# Reading a minibinder interface with (d)CMP kinase

Target, (d)CMP kinase from the FCB group: MRLVTISGLPGSGTSTLCRALEAETKWVYLNTGQVFRELAAEAGLSLQVYGRQAEADAAIDRQLDARMVQLACQAEQGCVLEGRLMGWMAQRRQLVALKVWLHADIEIRTQRVSAREDQTREQAMAAILEREESERLRYATHHDIDLADMSIYDLVLDSDQTNANRLCNQVLMALGQG

Starting minibinder: MSYFEEVARAFDYLMRFGSGGDLEPAVRALLRLIARNARDSGDPEVYREYLRLRARIRREYAEYLRRQ

Predicted structure:
Amino acid sequence: MRLVTISGLPGSGTSTLCRALEAETKWVYLNTGQVFRELAAEAGLSLQVYGRQAEADAAIDRQLDARMVQLACQAEQGCVLEGRLMGWMAQRRQLVALKVWLHADIEIRTQRVSAREDQTREQAMAAILEREESERLRYATHHDIDLADMSIYDLVLDSDQTNANRLCNQVLMALGQG
Amino acid sequence: MSYFEEVARAFDYLMRFGSGGDLEPAVRALLRLIARNARDSGDPEVYREYLRLRARIRREYAEYLRRQ
Repeated sequence: MRLVTISGLPGSGTSTLCRALEAETKWVYLNTGQVFRELAAEAGLSLQVYGRQAEADAAIDRQLDARMVQLACQAEQGCVLEGRLMGWMAQRRQLVALKVWLHADIEIRTQRVSAREDQTREQAMAAILEREESERLRYATHHDIDLADMSIYDLVLDSDQTNANRLCNQVLMALGQG
Repeated sequence: MSYFEEVARAFDYLMRFGSGGDLEPAVRALLRLIARNARDSGDPEVYREYLRLRARIRREYAEYLRRQ
């Protein structure tokens, strides 16, 4: 299996896991934010302007998904796709992919975000929950996706007590078996 | 885990470890978030869960303030 999707809520450690996978496999690592910025640049638009257009035009979301698939197919060794919706994208497009959700409790995600963003825990917690609710509403309304539905994922891993190296090994084991 | 369960855990964390001037705005934000979730769901069962969680948060936060 030459494709893995890594999804999780803010502060769950998805970027760290993806970088560990990249280092171990030498696979191409793509995240939706990076590709979205590339598409905005190609359109000659600021990220803010392009983002507002994407909110209004489903064709831009389809373009992002198509570009992610195109780039993943060009990655001869394999590809790590990081994104909140990448597991759902792979499922709906019937891609042969290992779909991974990385879970962390709100307390742990708050501590990580607070430290990283230099915010109080109170600020970080409120911001995280605000972002999660906004995203839940948008994804349900515009994509007919319930992010709480774990049924599509091949692996649901817990980063609360497990470091990125052990998580990476669990993903590598699942990839080697597929 | 439902969104309300996650908010409840967040509130419990704030009551155990939260302090300073950002605490009250954070608690108020949690109340606004569950109200918005319940309103947007349109589901009477979700609304009943919202009412229970709102009452719990209000009661326990008032208790917290009395102990300060």

All structures and binding outcomes here are computed predictions, with no measurements behind them.

## Design 1

Binder Glu6 forms a salt bridge with target Arg109, rests against Ile106 and Leu129, and lies near the like-charged Glu132. Would you expect phenylalanine in its place to loosen the binder's hold?

Result: Yes, the predicted hold loosens greatly, and the starting design remains the incumbent, the best so far. No reliable pose emerges. Losing the salt bridge probably outweighs any relief from repulsion.

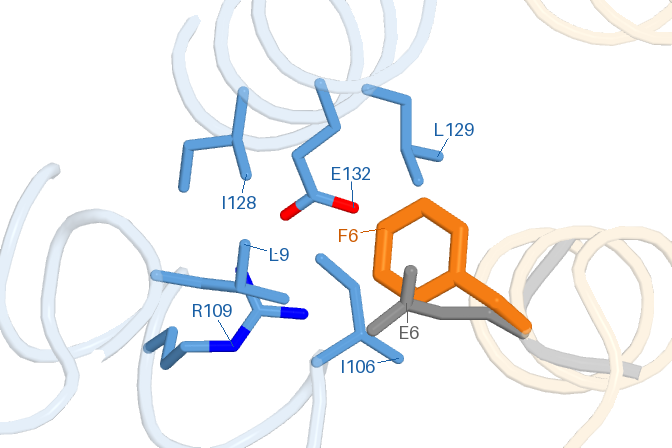
Phenylalanine (orange) in place of Glu6 (gray), overlaid on the earlier pose, with target residues including Arg109 and Glu132 in blue. Each close-up shows one of several predicted models, with close polar atoms joined by dashes; the text counts only contacts that most of the models share.

## Design 2

Binder Tyr13 lies against target Glu107, Arg121 and Met125, while binder Leu23 grazes target Glu122. With isoleucine in place of Tyr13 and glutamate in place of Leu23, is affinity gained or lost?

Result: Much predicted affinity is lost. The new contacts are uncertain, but a missing aromatic ring or an added acid near Glu122 could be responsible.

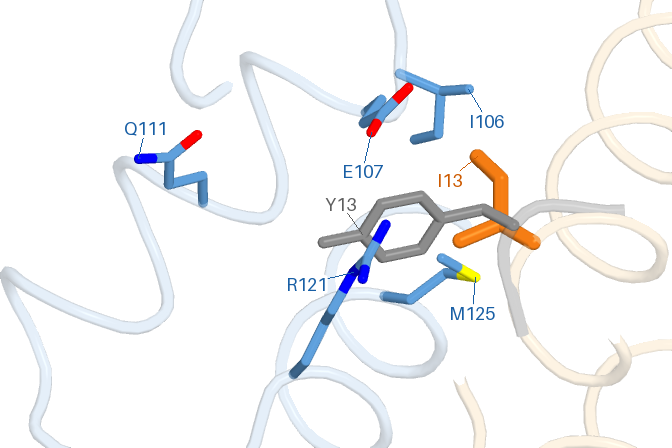
Isoleucine in place of Tyr13, near target Glu107, Arg121 and Met125.

## Design 3

Binder Tyr3 hydrogen-bonds to the target backbone at Leu129 and leans on Glu132, Glu133 and Arg136. Tighter or looser binding with lysine in its place?

Result: Looser, by prediction, with no dependable pose. Lysine might complement the nearby acids, but apparently cannot stand in for the ring and its hydroxyl.

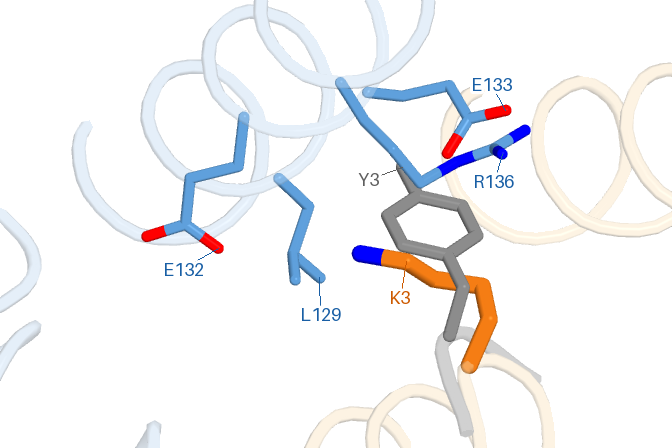
Lysine in place of Tyr3, near target Leu129, Glu132, Glu133 and Arg136.

## Design 4

On the binder's second helix, Leu33 meets target Leu129 and Glu130, and Arg36 brushes target Glu130 and Glu133. What is expected from lysine in place of Leu33 and asparagine in place of Arg36?

Result: Probably diminished binding. The binder's placement is uncertain. Poorer hydrophobic packing against Leu129 is plausible, though neither replacement is tested alone.

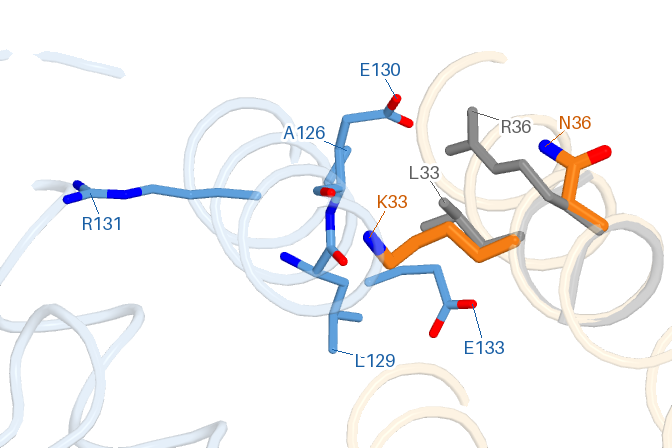
Lysine and asparagine in place of Leu33 and Arg36, overlaid on the earlier pose near target Leu129, Glu130 and Glu133.

## Design 5

Binder Asp22 hydrogen-bonds to target Thr120 and touches Glu122 and Gln123. Binder Asn37 hydrogen-bonds to target Glu133, and binder Asp40 sits near that acid while touching target Leu137. Would alanine in place of Asp22, lysine in place of Asn37 and serine in place of Asp40 loosen the hold?

Result: Yes, the modelled hold is far looser. No convincing pose remains, perhaps because those hydrogen bonds help position the second helix.

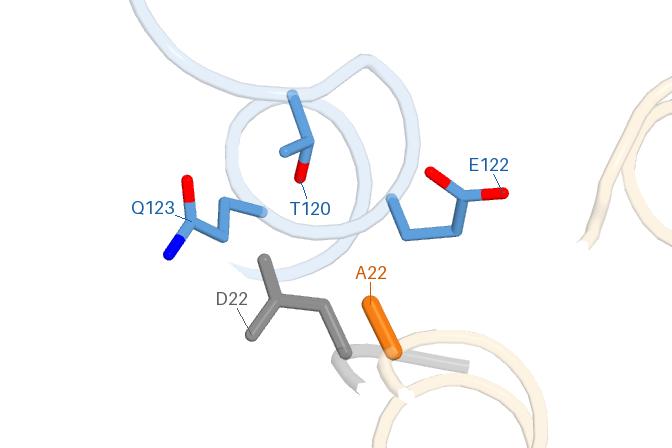
Alanine in place of Asp22, near target Thr120, Glu122 and Gln123.

## Design 6

Binder Glu6 and Arg9 form salt bridges with target Arg109 and Asp105, respectively. Does the binder gain or lose affinity with valine in place of Glu6 and tyrosine in place of Arg9?

Result: It is predicted to lose heavily. The contacts are unresolved, but neutral side chains cannot keep either charge pair, which likely matters.

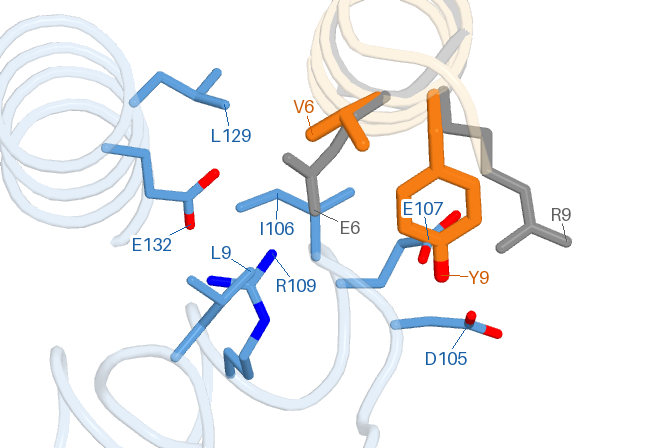
Valine and tyrosine in place of Glu6 and Arg9, overlaid on the earlier pose near target Asp105 and Arg109.

## Design 7

Binder Tyr3 bonds to target Leu129's backbone, binder Arg9 pairs with target Asp105, and binder Phe17's backbone hydrogen-bonds to target Arg121. Tighter or looser with arginine in place of Tyr3, asparagine in place of Arg9 and tyrosine in place of Phe17?

Result: Far looser in the prediction, without a trustworthy pose. Losing Tyr3's ring and Arg9's salt bridge together may explain it.

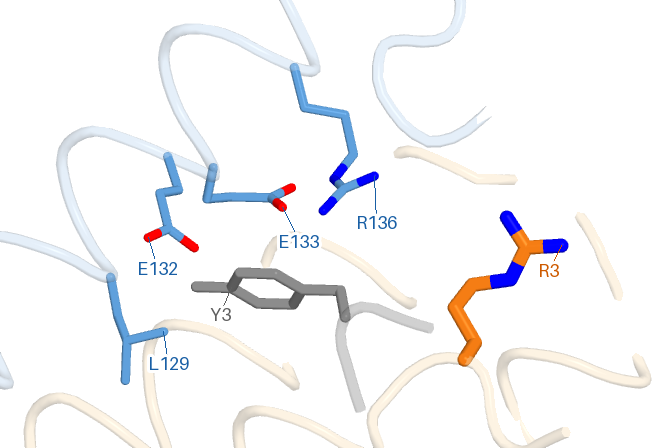
Arginine in place of Tyr3, overlaid on the earlier pose near target Leu129, Glu132, Glu133 and Arg136.

## Design 8

Binder Asp22 contacts target Thr120, Glu122 and Gln123. What is the expected outcome of alanine in its place, alone?

Result: Probably diminished binding, with no clear pose. The hydrogen bond to Thr120 seems useful in this incumbent. The drop is smaller than in design 5, suggesting that the other replacements there add harm.

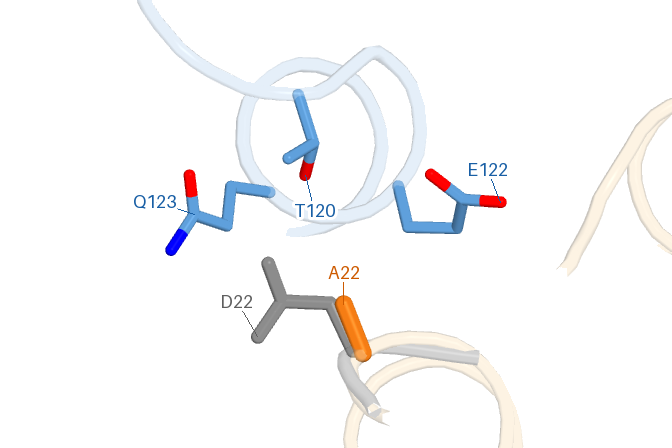
Alanine in place of Asp22, beside target Thr120, Glu122 and Gln123.

## Design 9

Binder Phe17 hydrogen-bonds through its backbone to target Arg121. Would you expect tyrosine in its place to loosen the hold?

Result: No, the predicted hold is about the same, and the incumbent stays. Tyr17 only skims Arg121, so the added hydroxyl appears to offer little.

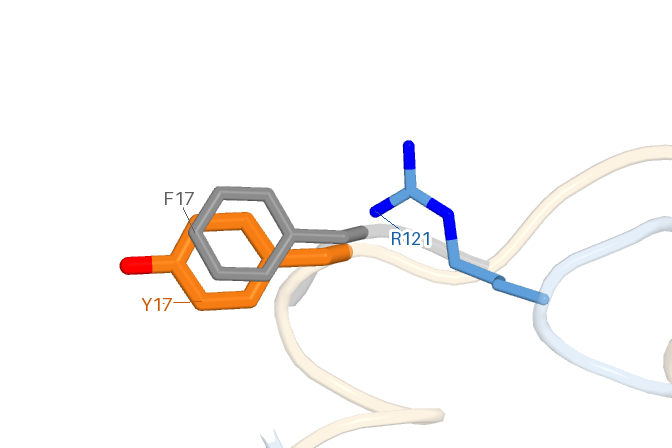
Tyrosine in place of Phe17, beside target Arg121.

## Design 10

Binder Tyr13 covers target Glu107, Arg121 and Met125, and Ser19 in the binder's loop makes a backbone hydrogen bond to target Glu122. Does affinity rise or fall with phenylalanine in place of Tyr13 and tyrosine in place of Ser19?

Result: Computed affinity falls sharply, and the pose is uncertain. Tyr13's hydroxyl may matter, or a bulky ring may disturb the loop.

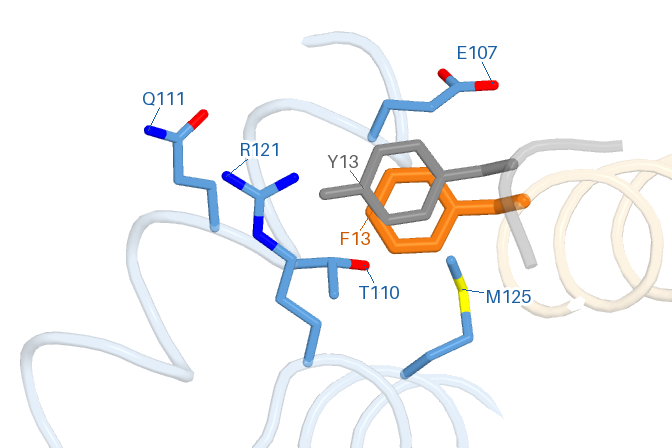
Phenylalanine in place of Tyr13, near target Glu107, Arg121 and Met125.

## Design 11

In the binder, Val7 has no steady target contact, Leu30 grazes target Leu129, and Leu33 meets target Leu129 and Glu130. Tighter or looser with lysine in place of Val7, isoleucine in place of Leu30 and valine in place of Leu33?

Result: Tighter, by prediction, and this becomes the incumbent. All three new residues pack against Leu129, and Val33 also meets target Glu133. Binder Leu23 and Ala29 settle onto target Glu122 and Ala126, respectively. Binder Tyr3 shifts its hydrogen bond to Glu133 but stops packing there, and binder Glu6 leaves Leu129. A better fit around that leucine may explain the shared gain.

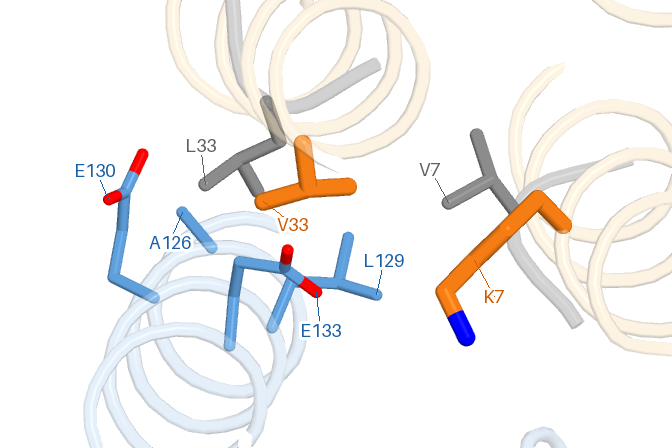
Valine and lysine in place of Leu33 and Val7, near target Leu129 and Glu133.

## Design 12

Binder Ala26, on the second helix, sits against target Glu122. What outcome is expected from histidine in its place?

Result: Probably much diminished binding. No reliable pose emerges, and the ring may be too large for the space alanine fills.

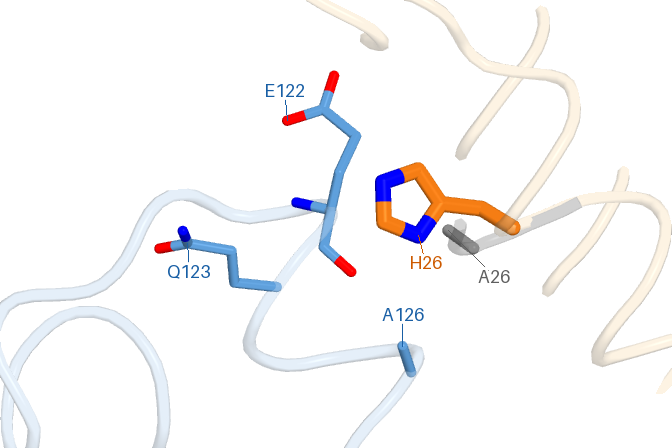
Histidine in place of Ala26, near target Glu122, Gln123 and Ala126.

## Design 13

In the binder, Arg9 pairs with target Asp105 and Glu107, Ala10 nestles against target Ile106 and Met125, and Asn37 brushes target Glu133 and Arg136. Would tyrosines in place of Arg9 and Ala10, with tryptophan in place of Asn37, loosen the hold?

Result: Yes, the predicted hold loosens greatly. The contacts are unresolved, but lost salt bridges and crowding at position 10 are plausible causes.

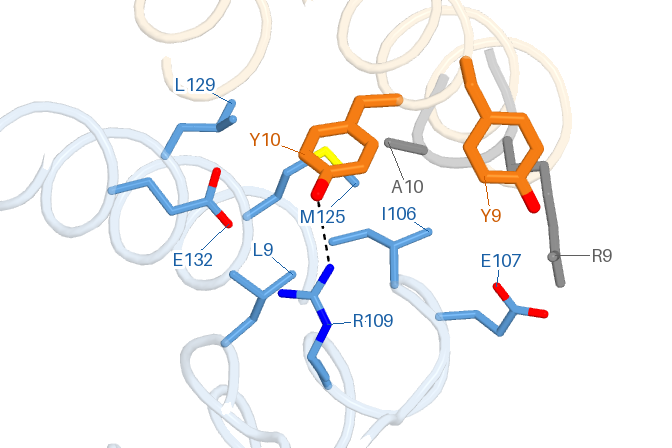
Tyrosines in place of Ala10 and Arg9, near target Ile106, Glu107 and Met125.

## Design 14

Binder Asp22 now only grazes target Glu122, and binder Asn37 lightly touches target Glu133 and Arg136. Is affinity gained or lost with lysine in place of Asp22 and tyrosine in place of Asn37?

Result: Predicted affinity is gained, and both replacements join the incumbent. Tyr37 lies against Arg136, while Lys22 just skims Glu122. Ring packing, a more suitable charge or both may help. Unlike in design 8, Asp22 has no hydrogen bond to give up.

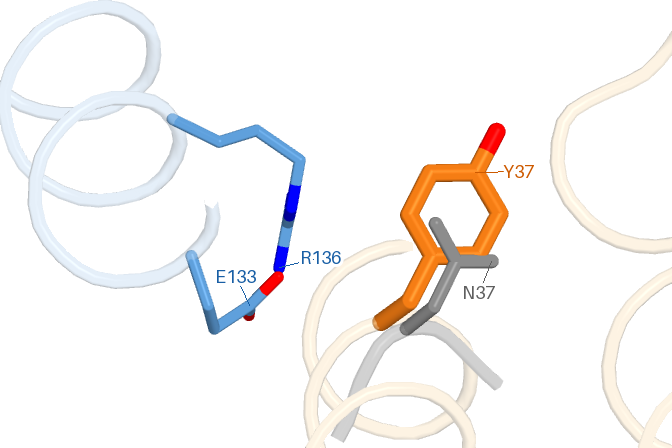
Tyrosine in place of Asn37, beside target Glu133 and Arg136.

## Design 15

Binder Ala26 still rests on target Glu122. Tighter or looser with glutamate in its place?

Result: Far looser, as modelled, with no dependable pose. Since histidine also fares badly, limited room is the likely common cause, perhaps compounded here by charge repulsion.

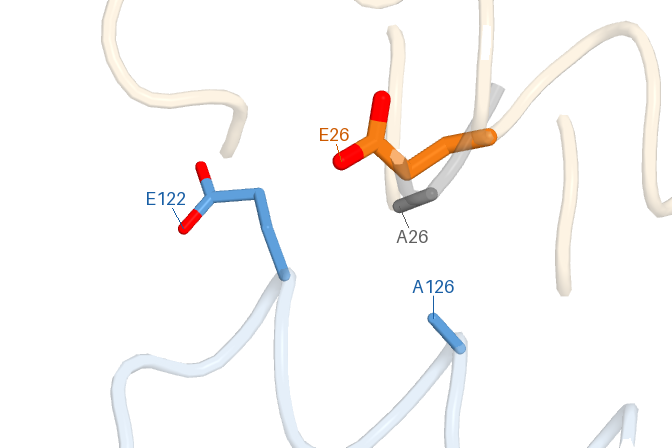
Glutamate in place of Ala26, near target Glu122 and Ala126.

## Design 16

Gly21, in the binder's loop, makes no lasting target contact. What is expected from proline in its place?

Result: Probably improved binding, making this the incumbent. Pro21 makes no lasting contact either, although neighbouring Lys22 now rests on target Gln123. Direct contacts explain little here; proline may stiffen the loop in a useful shape.

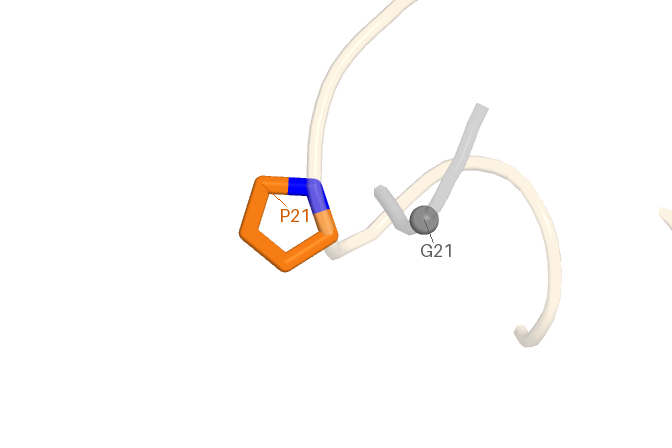
Proline in place of Gly21, with no target residue close enough to draw.

## Design 17

In the binder, Arg9 bridges to target Asp105 and Glu107, Leu14 touches target Glu122 and Met125, and Leu23 also meets Glu122. Would proline in place of Arg9, arginine in place of Leu14 and glutamate in place of Leu23 loosen the hold?

Result: Yes, the computed hold is far looser and the placement uncertain. Proline removes the salt bridges and may distort the first helix, while the new charges could spoil the packing the leucines provide.

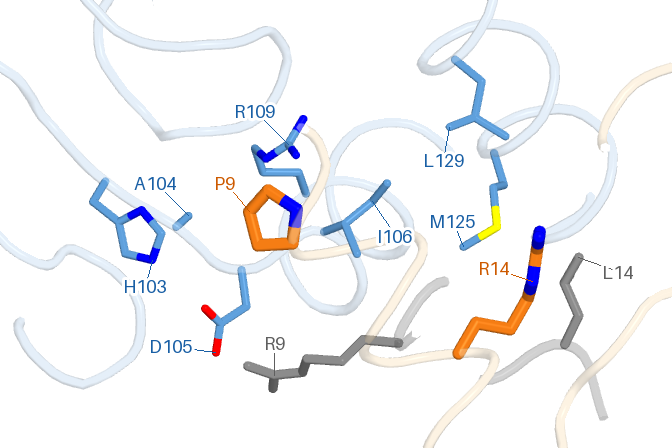
Arginine and proline in place of Leu14 and Arg9, overlaid on the earlier pose near target Asp105 and Met125.

## Design 18

Binder Tyr3 now only brushes target Glu133, and binder Lys7 lies against target Leu129. Does affinity rise or fall with lysine in place of Tyr3 and tyrosine in place of Lys7?

Result: Predicted affinity falls steeply. Lys3 finds no steady contact, while Tyr7 still meets Leu129. These modest contact changes do not explain so large a loss.

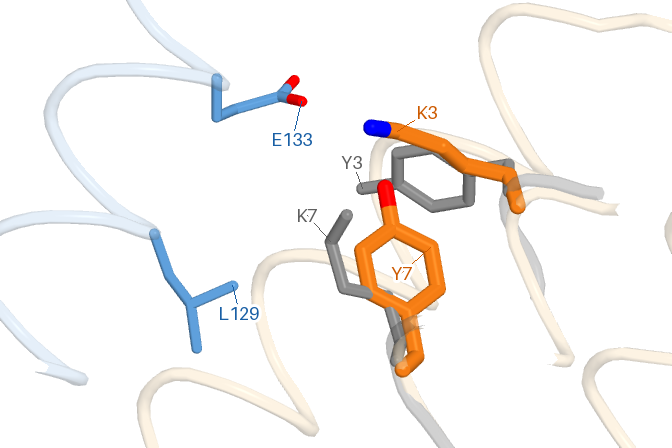
Tyrosine and lysine in place of Lys7 and Tyr3, near target Leu129 and Glu133.

## What the predictions favor

Design 16 is the best overall, with far better predicted binding than the start and a confidently modelled interface. It carries Lys7, Pro21, Lys22, Ile30, Val33 and Tyr37.

Final sequence: MSYFEEKARAFDYLMRFGSGPKLEPAVRAILRVIARYARDSGDPEVYREYLRLRARIRREYAEYLRRQ

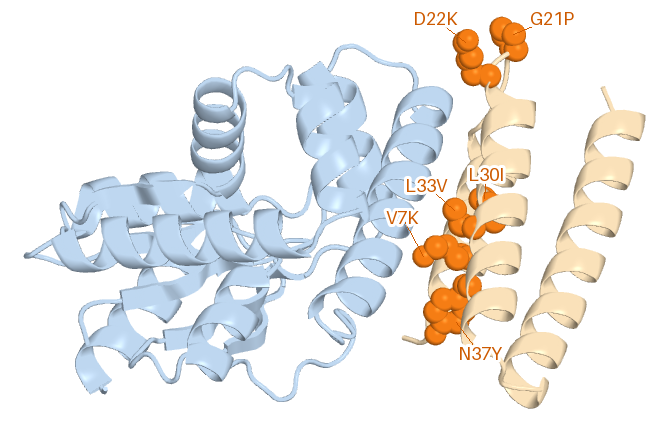
The final complex, with the target pale blue, the binder pale orange and side chains that differ from the start as orange spheres.

On the binder's first helix, the predictions favor complementary charges: an acid at position 6 for target Arg109, and arginine at 9 for target Asp105 and Glu107. Small Ala10, aromatic Tyr13 and hydrophobic Leu14 gather around target Met125, and tyrosine is preferred over lysine at position 3.

Target Leu129 appears best served by binder Lys7 together with branched Ile30 and Val33. The predictions also favor proline at loop position 21, and Lys22 combined with a tyrosine at 37 that meets target Arg136.

They argue most directly against larger residues at binder position 26 and against trading Glu6 for a hydrophobic residue. Bulk at 10 or 19, charges at 14 or 23 and removal of Arg9 also look unfavorable, though that evidence comes only from combined replacements.